The target is putative 2'-deoxynucleoside 5'-phosphate N-hydrolase 1: MKIYFAGSIRGGREDAALYQEIIDYLKNFGEVLTEHIGDPKLSHLGNDGESDAFIHNRDMEWLISSDIIVAEVTTVSMGVGYEIGRAVEMGKNVLCLFRPAKNKNLSAMIAGCPGVSLVEYAKPGDAKKAISAFLKGH

The starting design is a helical minibinder of 70 residues: SRDERESRNMLRRLRFMLRMAESGDLTERNFARVRRYARLPVDHARKKGLLSPEMERLFAETDRLYRESQ

Here is the predicted structure of the unmutated complex.
Amino acid sequence: MKIYFAGSIRGGREDAALYQEIIDYLKNFGEVLTEHIGDPKLSHLGNDGESDAFIHNRDMEWLISSDIIVAEVTTVSMGVGYEIGRAVEMGKNVLCLFRPAKNKNLSAMIAGCPGVSLVEYAKPGDAKKAISAFLKGH
Amino acid sequence: SRDERESRNMLRRLRFMLRMAESGDLTERNFARVRRYARLPVDHARKKGLLSPEMERLFAETDRLYRESQ
């Protein structure tokens, strides 16, 4: 099983640790195509126009080849929103994980989308339980 | 067919939401919203003419568990 994990690359240090914990858990169920999303050392590849097209095309190839998508949507990211929209249109199985907090509102474009499974959580352990329950149908 | 694939995907989502309701391991806020998020695929399936008795049963069971958790 191939898993595409989506998360904001512009989040703080706490988001990076959370994403790594989620990615590590996902590895128990399959190959995580995006396993290095939170690693700044591996994300230092170019920041010119050539890098943009390469990143987009690689990530779309990963998304297309994936069996399921798991998106952490707490931190606003246009890139994550784009990936979710493409995945839903492709008919992929999408799990969205949202951690409610003060001043964090989930966009209606995600919260109202019938094409995703959406779970709100407080602790990483809750997110892992949602992932396990989501993947039982596979 | 596309309709068959979409129906299977909606059933998968409804079965997932029922598993979440049965688990009871999530925050009270998330459990309170499980019913709302289960309703979206049911409403969408109804509008598209894809609603099945199994979809209705899955939602009804999820709704029952939510109400009993209150």

The site centres on a target strand running from Ser117 to Tyr121. On one side lie Ala111, Gly112 and a loop through Pro114, Gly115 and Val116. On the other, a helix presents the charged Asp126 and Lys129, followed by the nonpolar Ala130, Ala133 and Phe134. All structures and binding outcomes here are computed predictions, not measurements.

The first mutant carries M17Y in helix 1 and N30Q in helix 2. The starting design cannot be placed reliably on the target, so the old residues have no contacts to report. The call on predicted binding: far better. Tyr17 hydrogen-bonds to the backbone of target Leu118, and Gln30 to target Asp126. The added hydroxyl and the longer amide plausibly anchor both helices, though their shares cannot be separated. Both substitutions are carried forward.

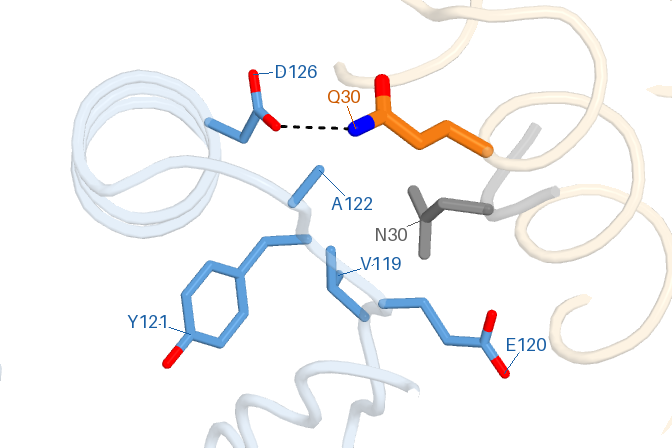
N30Q is shown with the old side chain in gray, the new one in orange, and target residues including Glu120 and Asp126 in blue. Each close-up shows one of several predicted models, with close polar atoms joined by dashes; the text counts only contacts that most of the models share.

Binding is next evaluated for R29M, which replaces a helix 2 arginine that rests against target Pro100 and forms a salt bridge with Glu120. The substitution hurts predicted binding badly and is dropped. No dependable pose remains. Methionine is long but uncharged, which suggests that the charge pairing matters here.

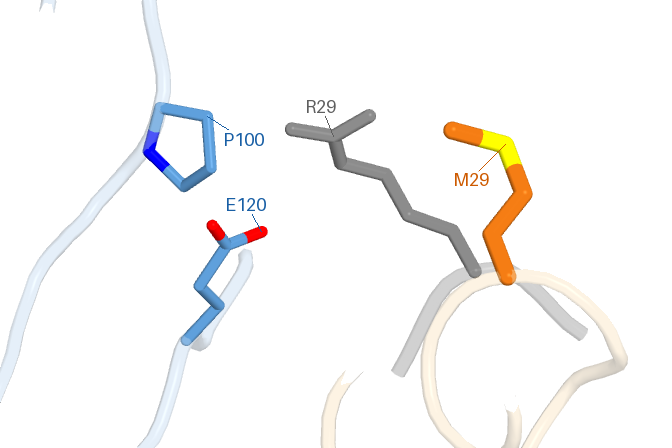
R29M is laid onto the earlier design's pose beside target Pro100 and Glu120.

The binder is altered by R13Y in helix 1, where the arginine touches target Pro114 and Val116 and hydrogen-bonds to their backbone. Its modelled grip stays about as it was. Tyr13 bonds to the backbone of target Val94 and Gly115 and lies against Asn93, Gly115, Val116, Ser117 and Phe134, while binder Arg5 and Asn9 gain contact with target Gly91. One set of interactions seems to replace another of similar worth, and Arg13 stays.

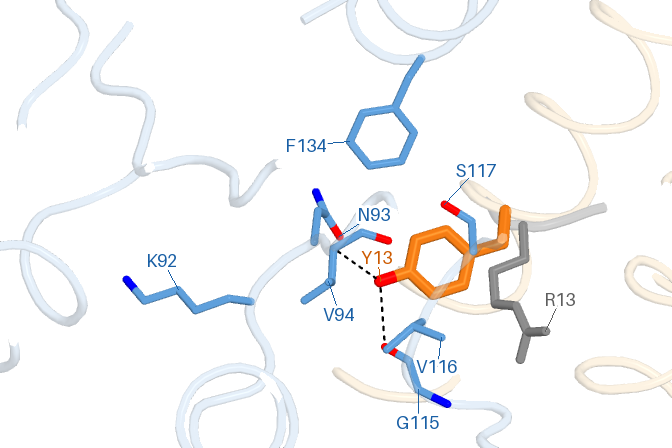
R13Y is shown with target residues including Asn93, Val94, Gly115 and Phe134.

Another mutant combines M20V, R29A and R33N. Met20 in helix 1 covers target Ala130 and Ala133, and both helix 2 arginines pair with target Glu120. The predicted call: far worse, with no reliable placement. The loss of charge fits the R29M result, but the shorter side chain at position 20 may also contribute. None is kept.

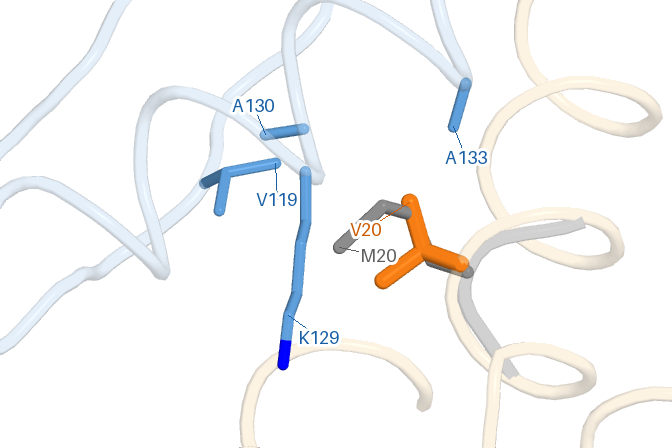
M20V is overlaid on the earlier pose near target Ala130 and Ala133.

Y37V replaces a helix 2 tyrosine that lies on target Leu118 and hydrogen-bonds to Glu120. On evaluation, it helps predicted binding, and this mutant becomes the best design so far. Val37 only grazes target Ala111 and Leu118, so the contacts do not explain the gain. Possibly the rigid ring fits awkwardly here.

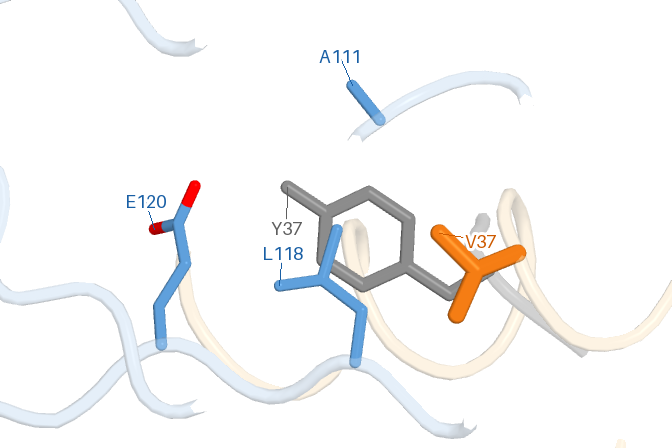
Y37V is shown with target Ala111, Leu118 and Glu120.

The binder then takes E6A, D25T and V37R. Glu6 in helix 1 has no lasting target contact, Asp25 in a loop forms a salt bridge with target Lys129, and Val37 sits lightly by target Ala111 and Leu118. The predicted grip loosens sharply, and the set is discarded. Thr25 hardly reaches Lys129, while Arg37 meets Ala111 and Leu118 and bonds to the Ala111 backbone. Binder Arg29 loses its contact with target Pro100 and its bridge to Glu120, and binder Gln30 loses its bond to Asp126. The cost probably comes from disturbing these polar links together.

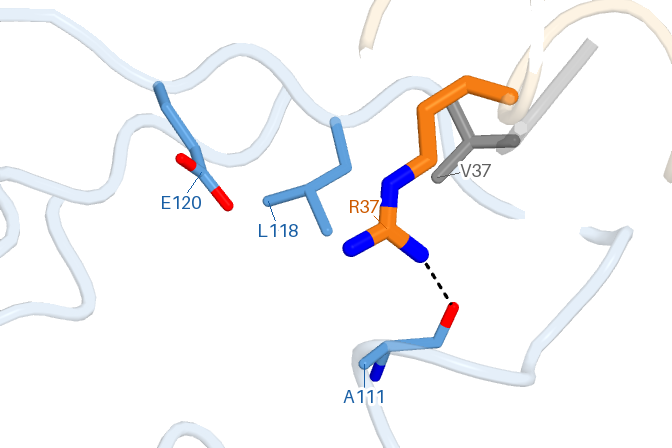
V37R is shown beside target Ala111, Leu118 and Glu120.

R12M, R19K and D25N come together. In helix 1, Arg12 touches target Asn93 and bonds to the Gly137 backbone, and Arg19 touches target Ala133 and Lys136 and bonds to the Ala133 backbone. Asp25 pairs with target Lys129. The computed call: worse, so none is retained. Met12 lies against target Asn93, Phe134 and His138 without the backbone bond, Lys19 keeps the bond to Ala133, and Asn25 touches Lys129 without a salt bridge. Losing charge at position 12 or 25 could account for the decline.

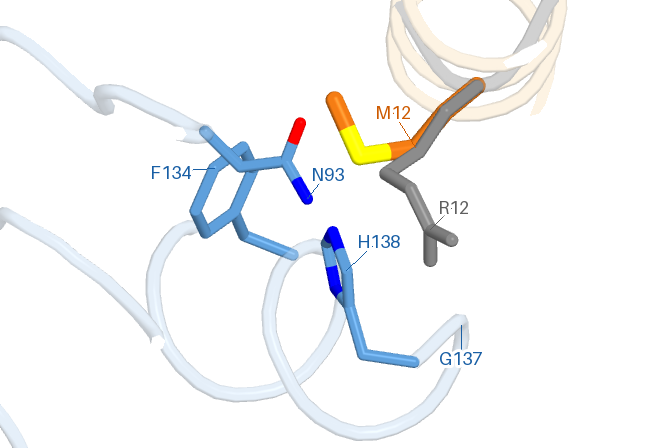
R12M is shown with target Asn93, Phe134, Gly137 and His138.

Binding is evaluated for Q30K, at the glutamine that leans on target Glu120 and hydrogen-bonds to Asp126. It hurts predicted binding severely, leaving no trustworthy pose, and Gln30 stays. Lysine might seem suited to these acidic neighbours, but the position apparently depends more on the reach and bonding geometry of glutamine's amide.

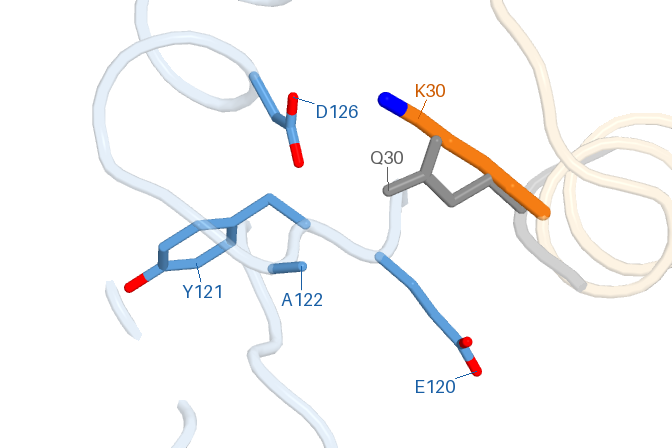
Q30K is laid onto the earlier pose among target Glu120, Tyr121, Ala122 and Asp126.

The binder is altered by L40F in helix 2, where leucine sits against target Gly112 and Pro114. Its modelled grip is greatly loosened, so Leu40 remains. Phe40 keeps the contact with Gly112 but loses Pro114. A broad, flat ring probably follows this turn of the target less closely than leucine does.

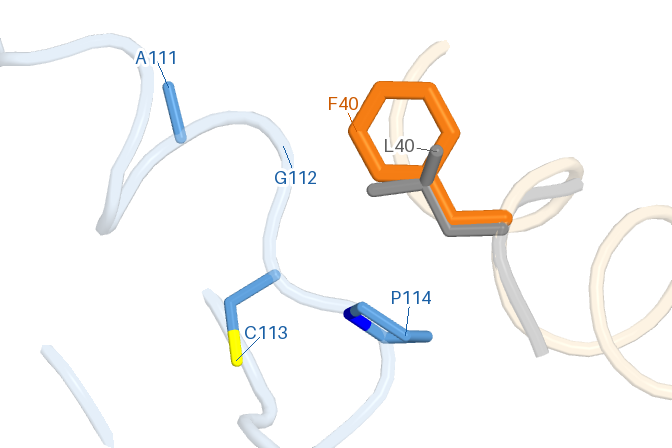
L40F is shown with target Ala111 through Pro114.

The next mutant carries R12L, R13Q and L40N. Arg12 and Arg13 hydrogen-bond to the target backbone at Gly137 and Pro114 respectively, and Leu40 covers target Gly112 and Pro114. The predicted call: far worse, and the set is dropped. The binder finds no settled position. Lost backbone bonds and a polar amide at a nonpolar contact are both plausible causes.

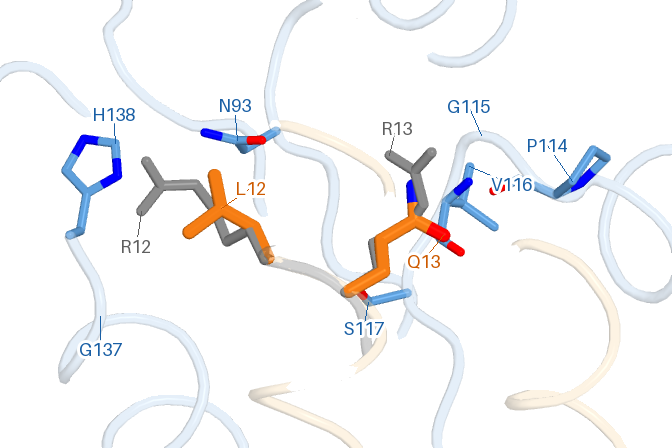
R13Q and R12L are overlaid on the earlier pose near target Asn93, Pro114 and Gly137.

R2E reverses the charge of an arginine at the start of helix 1 that forms a salt bridge with target Glu89. When evaluated, it neither helps nor hurts predicted binding appreciably, and Arg2 stays. Glu2 makes no persistent contact with the target. The bridge is probably worth little, as is common for charge pairs at the edge of an interface.

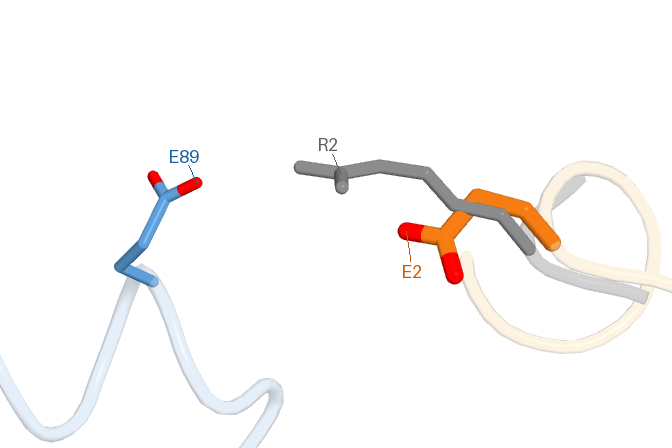
R2E is shown with target Glu89.

The binder is altered by R12F and R13H. Besides their backbone bonds, Arg12 rests on target Asn93, and Arg13 on target Gly115 and Val116. The predicted grip weakens greatly, and the pair is not kept. There is no credible pose to inspect. A ring may lack the reach or bonding ability needed at one of these positions, but this mutant alone cannot say which.

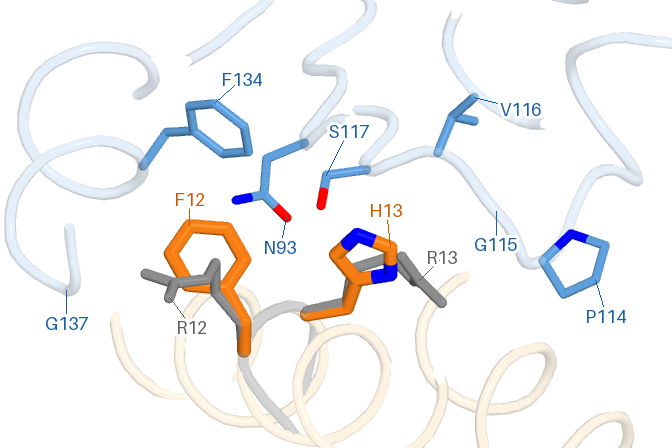
R13H and R12F are laid onto the earlier pose near target Asn93, Pro114, Val116 and Gly137.

R29E, L40F and P41D all fall in helix 2. Arg29 pairs with target Glu120, Leu40 covers target Gly112 and Pro114, and Pro41 brushes that same proline. The computed call: far worse, with no dependable placement, and none is retained. Glu29 would likely repel target Glu120, and L40F is already costly alone, so the effect of P41D is unknown.

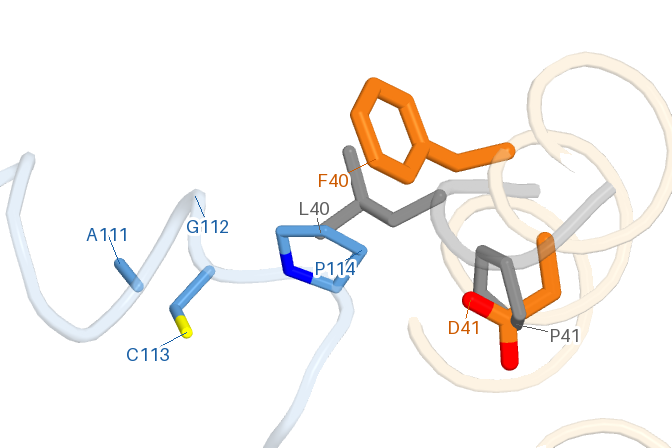
L40F and P41D are shown with target Ala111, Gly112, Cys113 and Pro114.

Binding is evaluated for R19V, V37M and P41V. Arg19 bonds to the backbone of target Ala133 and touches Lys136, while Val37 skims target Ala111 and Leu118, and Pro41 target Pro114. The combination helps predicted binding and becomes the best design so far. Met37 now sits firmly on Ala111 and Leu118, whereas Val19 only grazes Ala133 and Val41 only grazes Pro114. Binder Tyr17 gains a bond to the backbone of target Val116, and binder Arg33 gains contact with Leu118. A flexible nonpolar chain filling the space at position 37 is a plausible reason, though no mutant isolates it.

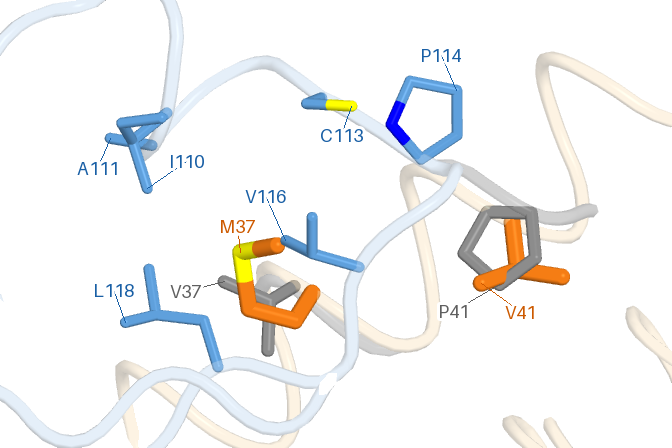
V37M and P41V are shown with target residues including Ala111, Pro114 and Leu118.

The binder next takes R5F, R13D and F16L in helix 1. Arg5 just reaches target Met90 and Gly91, Arg13 bonds to the backbone of target Pro114, and Phe16 nestles among target Leu95, Ser117, Val119, Ala133 and Phe134. The modelled grip loosens drastically, no reliable pose remains, and the set is dropped. Leucine may underfill that largely nonpolar pocket, and aspartate cannot donate arginine's hydrogen bond, but the blame cannot be apportioned.

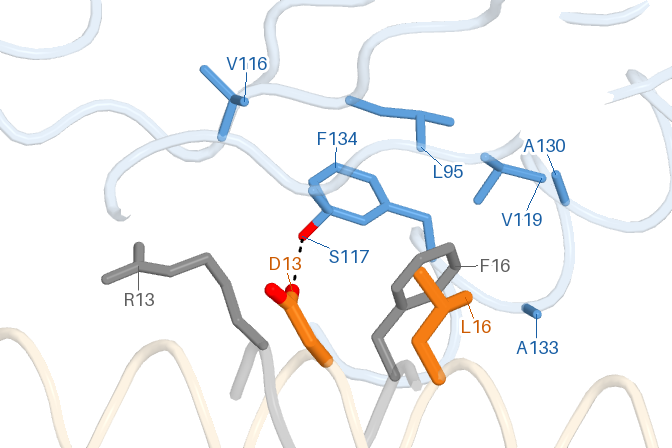
F16L and R13D are shown with target residues including Leu95, Val116, Val119 and Phe134.

H44S replaces a helix 2 histidine lying against target Pro114. The predicted call: no real difference, so His44 stays. Ser44 still touches Pro114, which suggests that this contact does not need a ring.

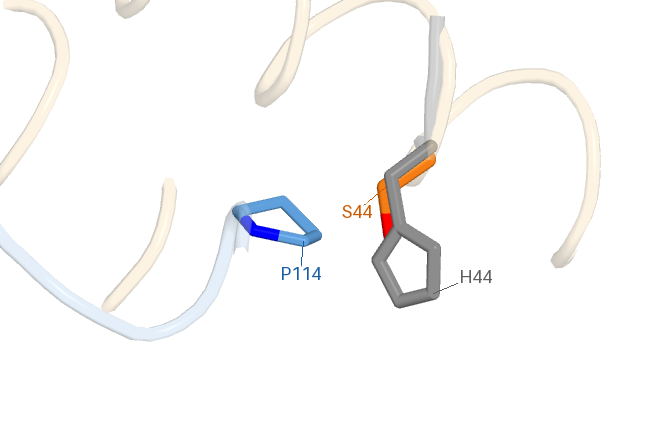
H44S is shown beside target Pro114.

Binding is evaluated for R13H, M37Q and E68A. Arg13 holds the target loop from Pro114 to Val116, Met37 covers target Ala111 and Leu118, and Glu68 in helix 3 has no regular target contact. The set leaves predicted binding about level and is not adopted. His13 bonds to target Ser117 and the Gly115 backbone, Gln37 bonds to the Ala111 backbone while staying on Leu118, and binder Val19 settles against target Ala133. The new bonds may offset what is lost. Histidine's tolerance here also hints that R12F is the costlier half of the earlier pair.

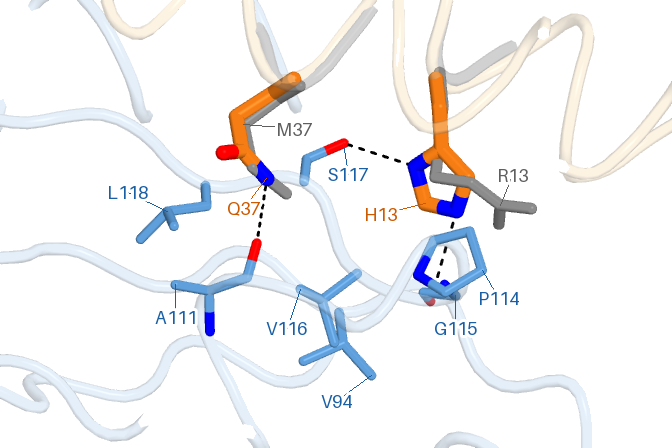
R13H and M37Q are shown with target residues including Ala111, Gly115, Ser117 and Leu118.

The best design overall carries M17Y, R19V, N30Q, Y37M and P41V, and is predicted to bind far better than the start: SRDERESRNMLRRLRFYLVMAESGDLTERQFARVRRMARLVVDHARKKGLLSPEMERLFAETDRLYRESQ

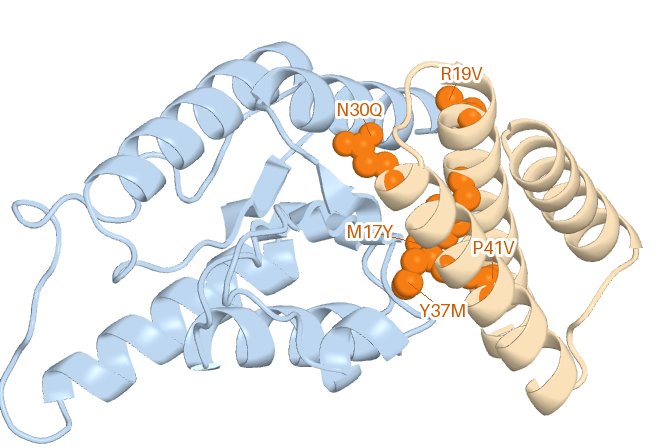
The final complex is shown with the target in pale blue, the binder in pale orange, and side chains that differ from the start as orange spheres.

The predictions favor a binder that engages the target's strand with two helices. On helix 1, they favor Phe16 in the nonpolar pocket, Tyr17 bonding to the backbone of target Val116 and Leu118, and Met20 on target Ala130, although none is varied alone. Arginine is the safest choice at position 12, while position 13 accepts arginine, tyrosine or histidine, each able to bond to the target backbone. Asp25 in the loop complements target Lys129.

On helix 2, the favored pattern is Arg29 and Arg33 at target Glu120, Gln30 at target Asp126, and Leu40 against target Gly112 and Pro114. Position 37 appears to suit a flexible, uncharged side chain such as methionine or glutamine, and positions 2 and 44 leave room for change. The clearest things to avoid are removing the positive charge at position 29, lysine at 30 and phenylalanine at 40.